Biochemist: The target is a glutaredoxin from the Terrabacteria group: MFDLYVIPGCPYCKVVTDYMDEAGIEYRELNIHTDPEAKQHLVDIGGKAQCPCLFIDGEPMYESRDILDYLQSLID

The starting design is an 88-residue minibinder: QNADEMIIREFVELINEVVNYFKNGEEYPVYFYDDKFGDISDSLAYLLYLLESLEEAVKESDYEKFSEELKERIKEAIKLAKEILRSN

A model of the two together, with the target as the first chain:
């Protein structure tokens, strides 16, 4: 289960969502600008209000470069 | 394609999109916060952010290994962004 925490307009978030959409990878998108509970959960569990952050079965992964590397490893 | 290339392609695509809004006399709908640039809420600020971020990403990348297609798209995006910023 993938939960992706995003900020609208952030290019690093967009690169991750574009990749997941094109690859057909299912995820739930959480916008921390419009969803205060999502923002709080990101801070509480991830440790900081930084996006993009991908939760993989409840475990946070920050940094778009690392997220993309991980997602590409799944497609091989 | 590696993550650096994917990120660079996204910045190129976004610059082209913002440039197209400028050509149509429209304001690109954007608002977000960046640690370095602060609040970004207008098209010129966003275009400047995109340009500087793309140039930094290219500088830190293995540019010479990119396809000629991508190299040309990078050059064109930078050129178009600079033309708009210079004019406004």
């Amino acid at each position: 289960m993938f939960d992706l925490y995003v900020i609208p307009g952030c290019p690093y978030c967009k690169v991750v969502t574009d990749y997941m959409d094109e690859a057909g990878i299912e995820y739930r998108e959480l916008n921390i600008h419009t969803d205060p509970e999502a923002k709080q959960h990101l801070v509480d569990i991830g440790g900081k209000a930084q996006c993009p952050c991908l939760f993989i079965d409840g475990e946070p992964m920050y940094e778009s470069r690392d997220i993309l590397d991980y997602l590409q490893s799944l497609i091989d | 394609q590696n993550a650096d290339e994917m990120i660079i392609r996204e910045f190129v695509e976004l610059i082209n999109e913002v440039v197209n809004y400028f050509k149509n006399g429209e304001e690109y709908p954007v608002y977000f916060y960046d640690d370095k640039f602060g609040d970004i809420s207008d098209s010129l600020a966003y275009l400047l952010y995109l340009l500087e971020s793309l140039e930094e990403a290219v500088k830190e990348s293995d540019y010479e290994k990119f396809s000629e297609e991508l190299k040309e798209r990078i050059k064109e995006a930078i050129k178009l962004a600079k033309e708009i910023l210079r004019s406004n």

How does it sit?

Structural biologist: Every structure and binding effect we discuss is a computational prediction, not a measurement. The binder's first helix lies across the target's Pro11, Tyr12, Val15 and Leu68, with binder Asp4 forming a salt bridge to target Arg65. Its first strand and second helix meet the target around Gly9, Cys10 and Pro11. Each design is made from the template, the best so far, and compared with it.

Biochemist: Does Phe11→Tyr, in the binder's first helix, give better predicted affinity?

Structural biologist: No, far poorer. Phenylalanine rests against the target's Pro11 and Tyr12, whereas tyrosine yields no reliable docked structure. Perhaps this snug, nonpolar spot cannot accommodate a hydroxyl.

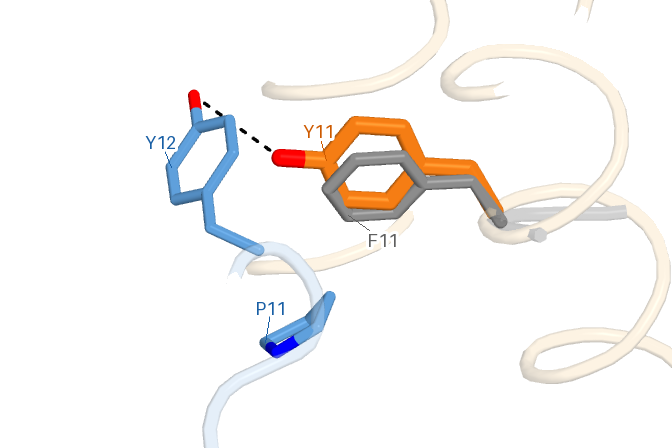
Phe11→Tyr near target Pro11 and Tyr12, with the old side chain gray, the new one orange and target residues blue. In every panel, a dashed line is a polar contact in that particular model; a bond that most other predictions lack is treated as absent in the text.

Biochemist: Is the effect of Phe11→Gly positive, negative or null?

Structural biologist: Negative, in the prediction. Glycine has no side chain to cover the target's Pro11 and Tyr12. New contacts elsewhere, including binder Leu50 against target Pro11, apparently cannot compensate.

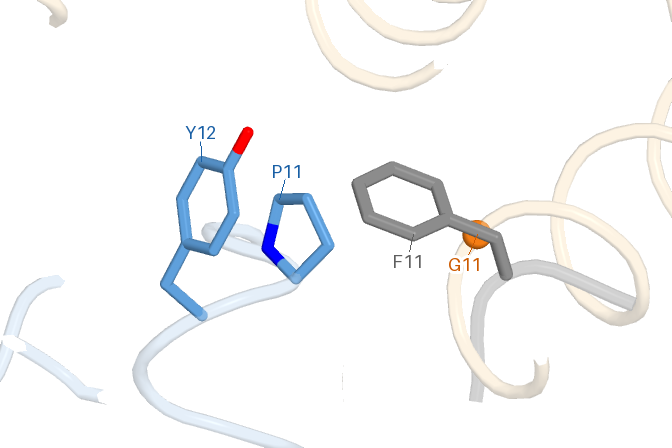
Phe11→Gly near target Pro11 and Tyr12.

Biochemist: Is the Met6→Asn design predicted to bind more strongly?

Structural biologist: No, more weakly. This first-helix methionine lies against the target's Tyr19 and Leu68, which the shorter, polar asparagine only grazes. Binder Gln1 also loses its backbone hydrogen bond to target Gln72.

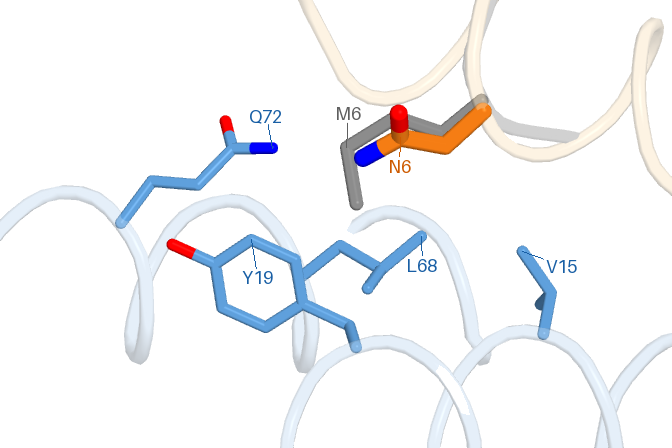
Met6→Asn near target Val15, Tyr19, Leu68 and Gln72.

Biochemist: Does Phe11→Asp with second-helix Tyr46→Val disrupt association?

Structural biologist: Yes, severely, with no dependable binding mode predicted. Aspartate puts charge where a ring met the target's Pro11 and Tyr12, and valine cannot make tyrosine's hydrogen bond to the target's Gly9 backbone. Either could be responsible.

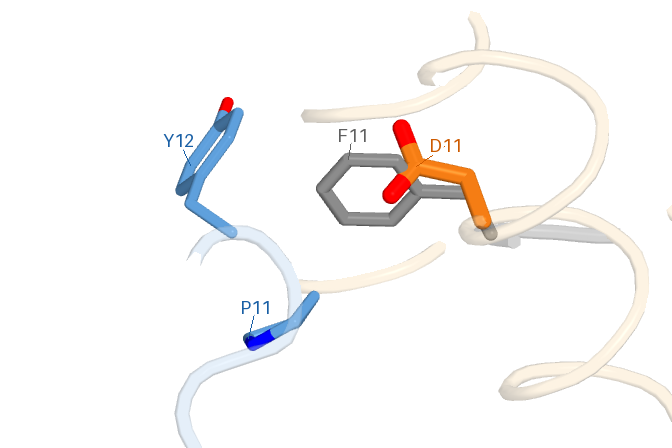
Phe11→Asp, laid onto the earlier design's pose, near target Pro11 and Tyr12.

Biochemist: Does Ile7→Tyr with Phe11→Leu improve affinity?

Structural biologist: No, predicted affinity is far poorer, and the binder's placement becomes uncertain. Ile7, in the first helix, nestles among the target's Tyr12, Val15, Arg65 and Leu68. Tyrosine may crowd that site, while leucine lacks Phe11's flat face, but their effects cannot be separated.

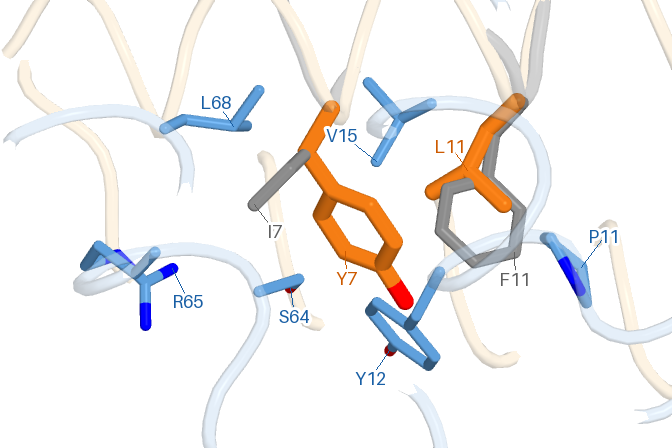
Ile7→Tyr and Phe11→Leu, laid onto the earlier design's pose, near target Pro11, Tyr12, Val15, Ser64, Arg65 and Leu68.

Biochemist: What effect does Ser53→Glu, in the second helix, have?

Structural biologist: A positive one, as modelled. Serine makes no lasting contact, whereas the longer glutamate hydrogen-bonds to the target's Tyr12, whose hydroxyl is a natural partner for a carboxylate. This design becomes the template.

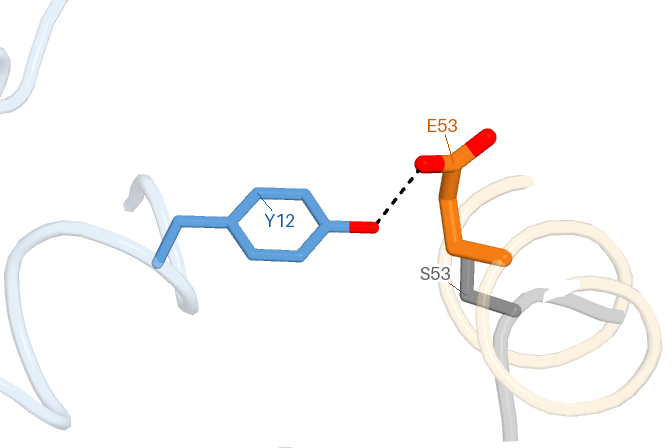
Ser53→Glu near target Tyr12.

Biochemist: Does the design with Leu14→Phe and Phe32→Met bind more strongly?

Structural biologist: Yes, it is predicted to. In the first helix, Phe14 covers the target's Pro11 and Lys14, where the template's leucine reaches only Pro11. On the strand, Met32 keeps the target's Gly9 and Cys10 but releases its Ile7. Binder Glu10 and Leu50 settle against target Pro11 as Tyr49 withdraws. Better coverage of the proline may explain the gain, though neither mutation alone can be credited. Both enter the template.

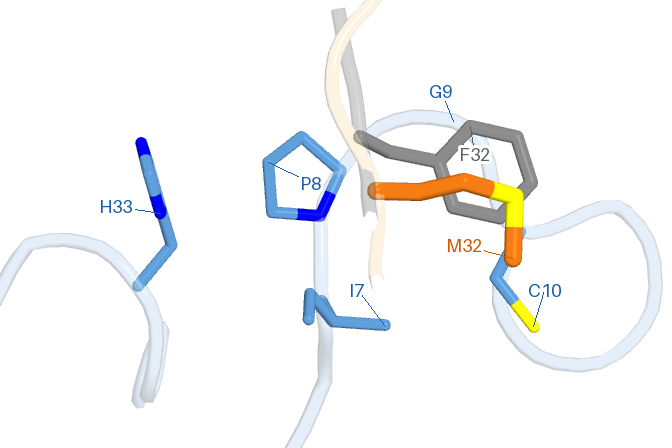
Phe32→Met near target Ile7, Pro8, Gly9, Cys10 and His33.

Biochemist: Does Gln1→Ser, at the binder's tip, disrupt association?

Structural biologist: No, predicted association is essentially unaffected. The backbone hydrogen bond to target Gln72 gives way to a bond with target Arg65, while binder Asn2 takes over Gln72. It looks like an even trade, and Gln1 stays.

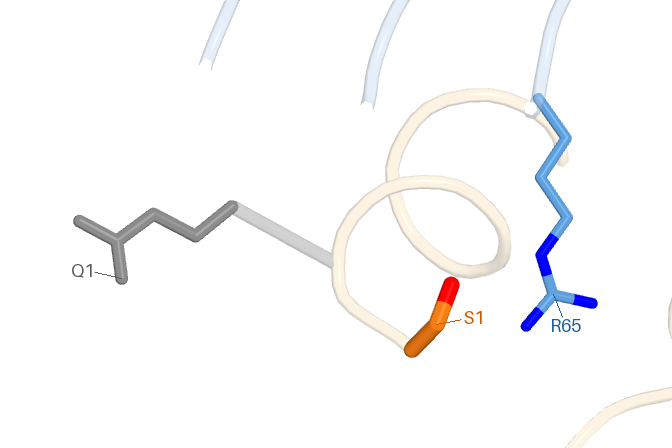
Gln1→Ser near target Arg65, with the old binder laid onto the new pose.

Biochemist: Does Ala3→Ser, early in the first helix, give better affinity?

Structural biologist: No, computed affinity is about equal. Serine keeps alanine's contacts with the target's Arg65 and Leu68 and adds hydrogen bonds to its Asp69 and Gln72. These may merely replace bonds to water. Ala3 stays.

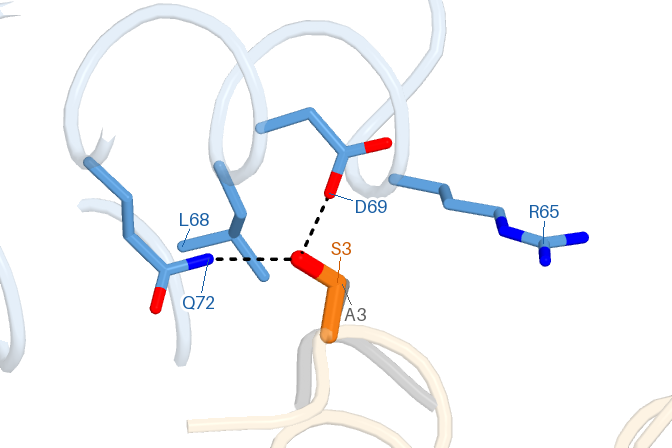
Ala3→Ser near target Arg65, Leu68, Asp69 and Gln72.

Biochemist: Is Phe14→Leu with Glu53→Ser positive, negative or null?

Structural biologist: The predicted effect is negative. These reversions give up the contact with target Lys14 and the hydrogen bond to target Tyr12, and binder Leu50 leaves target Pro11. Met32 by itself evidently does not preserve the gains.

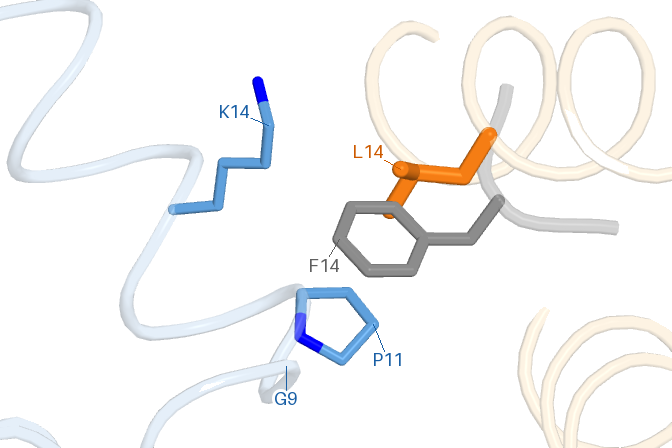
Phe14→Leu near target Gly9, Pro11 and Lys14.

Biochemist: Does Met6→Leu with Phe11→Tyr strengthen binding?

Structural biologist: No, predicted binding is far weaker, with no trustworthy arrangement of the complex. Both residues originally lie on the target, Met6 against its Tyr19 and Leu68. Tyrosine at binder position 11 did comparable damage alone, so we learn little about leucine.

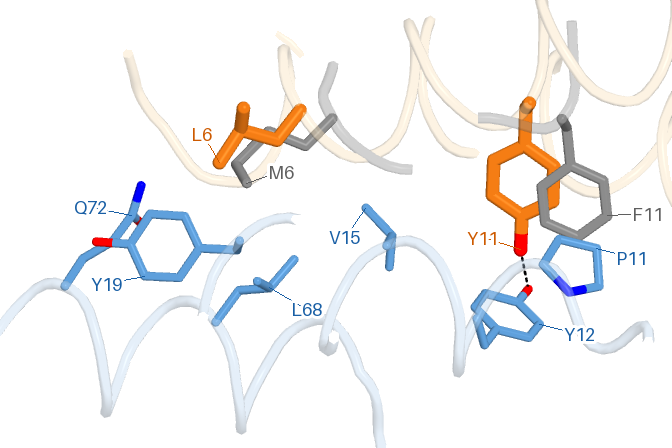
Met6→Leu and Phe11→Tyr near target Pro11, Tyr12, Val15, Tyr19, Leu68 and Gln72.

Biochemist: Does Gln1→Asn with first-helix Glu10→Asp disrupt association?

Structural biologist: Yes, greatly, according to the prediction. Glu10 touches the target's Pro11, Lys14 and Val15 and forms a salt bridge with that lysine. Aspartate retains only Val15 and remains near the target's negative Asp18, so it may suffer repulsion without compensation. However, Asn1 also loses the bond to target Gln72, so the cause is uncertain.

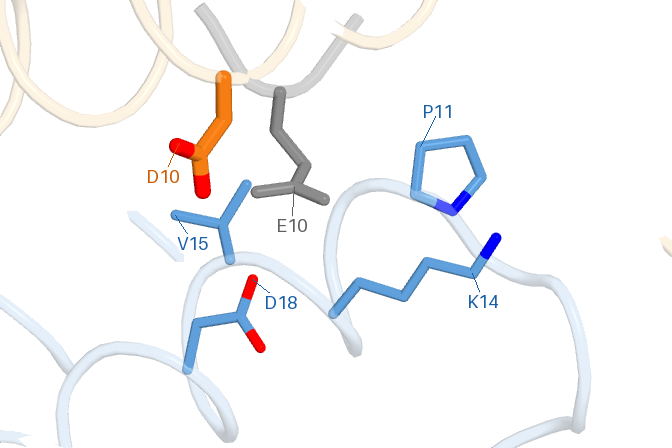
Glu10→Asp near target Pro11, Lys14, Val15 and Asp18.

Biochemist: Does Glu10→Val with Glu53→Asp give better affinity?

Structural biologist: No, predicted affinity is about the same. Valine still touches the target's Pro11, Lys14 and Val15, shedding both the salt bridge and the repulsion, which may cancel. Asp53 keeps the hydrogen bond to target Tyr12, though binder Met32 leaves target Gly9 and Cys10. The template stands.

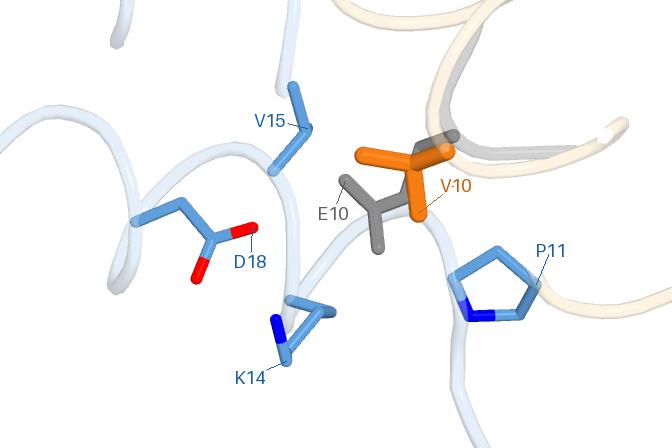
Glu10→Val near target Pro11, Lys14, Val15 and Asp18.

Biochemist: What is the effect of Phe11→Ser?

Structural biologist: Strongly negative, as computed. Serine loses the target's Tyr12 and scarcely brushes its Pro11, again suggesting that this site needs a broad nonpolar face.

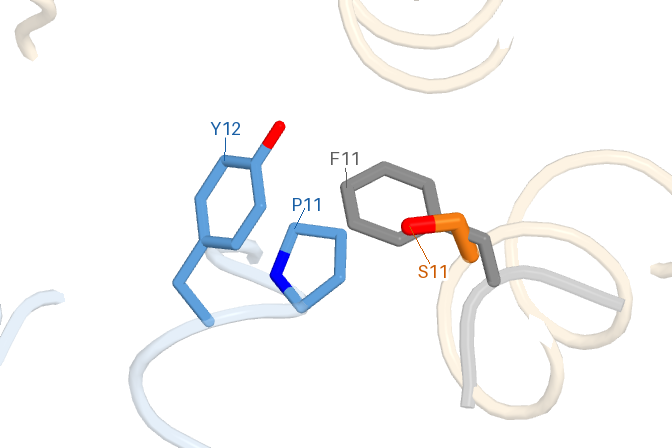
Phe11→Ser near target Pro11 and Tyr12.

Biochemist: Does Tyr49→His with Leu50→Val, both in the second helix, bind more strongly?

Structural biologist: No, it is expected to bind far more weakly. Histidine, like tyrosine, hardly touches the target, but the shorter valine loses leucine's hold on target Pro11. Binder Tyr46 also loses its hydrogen bond to target Gly9. Position 50 is the likelier cause, though it is not isolated here.

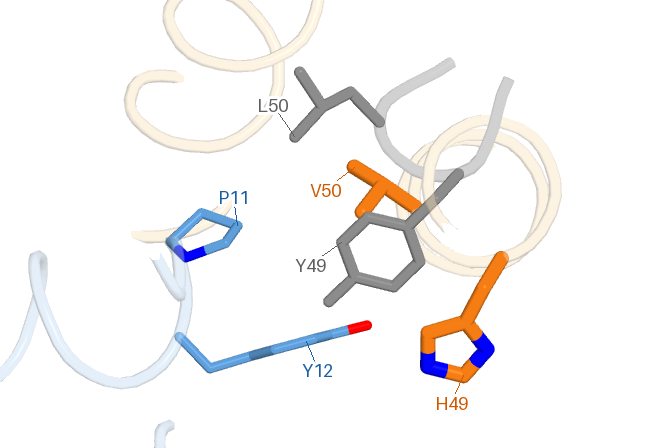
Tyr49→His and Leu50→Val near target Pro11 and Tyr12.

Biochemist: Does Glu10→Asn with Tyr49→Phe disrupt association?

Structural biologist: No, predicted association is promoted. Neutral asparagine gives up the salt bridge but avoids repelling target Asp18, keeps target Val15 and hydrogen-bonds to the target's Pro11 backbone. Phe49 sits against that proline, which tyrosine only skimmed. Either may help, and both join the template.

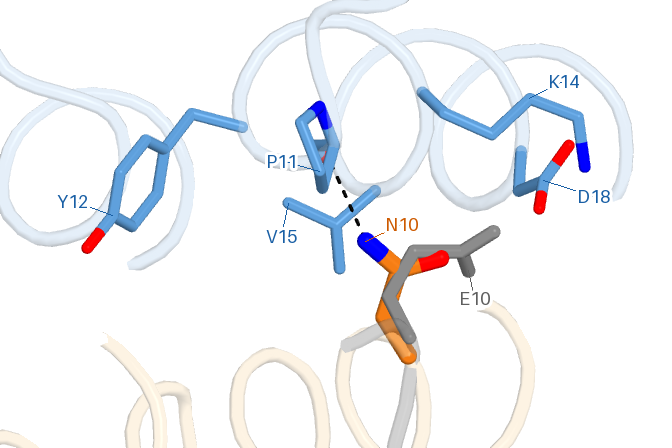
Glu10→Asn near target Pro11, Tyr12, Lys14, Val15 and Asp18.

Biochemist: Does Ile7→Gln give better affinity?

Structural biologist: No, far poorer predicted affinity. Glutamine keeps the target's Tyr12 but loses its Val15, Arg65 and Leu68, and binder residues 1, 3 and 6 lose contacts too. The compact, hydrophobic isoleucine seems to anchor this end of the helix.

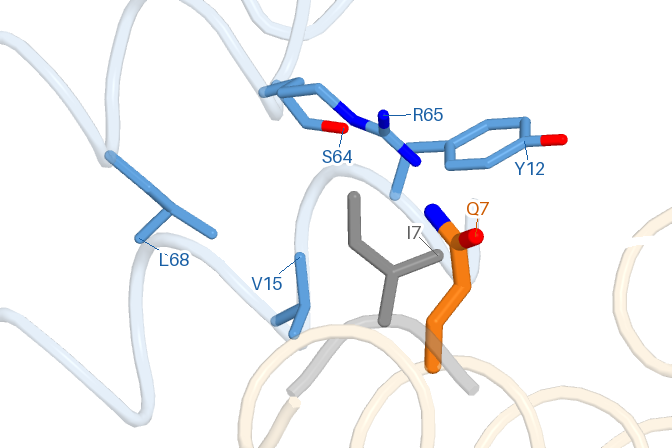
Ile7→Gln near target Tyr12, Val15, Ser64, Arg65 and Leu68.

Biochemist: Is Leu50→Gln positive, negative or null?

Structural biologist: Sharply negative in the model. Glutamine barely reaches target Pro11, while binder Met32 loses target Ile7 and binder Tyr46 no longer lies against target Gly9. As with valine, the site appears to need leucine's combination of reach and hydrophobicity.

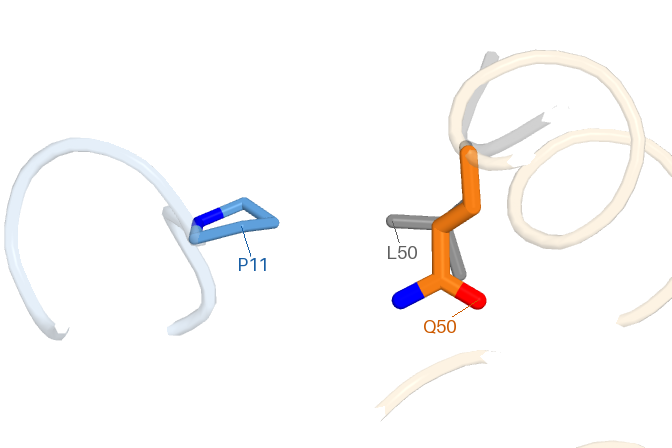
Leu50→Gln near target Pro11.

Biochemist: Which design is best overall?

Structural biologist: The one carrying Glu10→Asn, Leu14→Phe, Phe32→Met, Tyr49→Phe and Ser53→Glu, predicted to bind far better than the start: QNADEMIIRNFVEFINEVVNYFKNGEEYPVYMYDDKFGDISDSLAYLLFLLEELEEAVKESDYEKFSEELKERIKEAIKLAKEILRSN

Its interface is modelled with confidence and also includes binder residues 33 to 37, which meet the target's Ile7, Tyr12, His33, Ala49, Gln50 and Cys51.

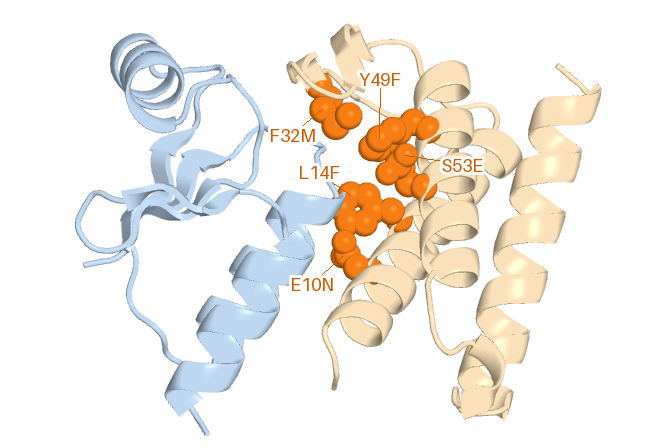
The final complex, with the target pale blue, the binder pale orange and side chains that differ from the start as orange spheres.

Biochemist: So what does this target want from a binder?

Structural biologist: The predictions favor nonpolar cover around the target's Pro11 and Tyr12, above all from binder Phe11 and Leu50. Phe14 and Phe49 add to that cover, and Met32 meets the adjoining target loop, although each arrived with another mutation. Binder Ile7 and Met6 supply hydrophobic contact toward target Leu68.

At the edges, they favor a carboxylate at binder position 53 for target Tyr12, and perhaps a neutral hydrogen-bonding residue at position 10, near target Asp18. Serine at binder position 1 or 3 makes little difference. They argue against polar replacements at binder positions 6, 7 and 50, and against shrinking Phe11 or even adding a hydroxyl to it.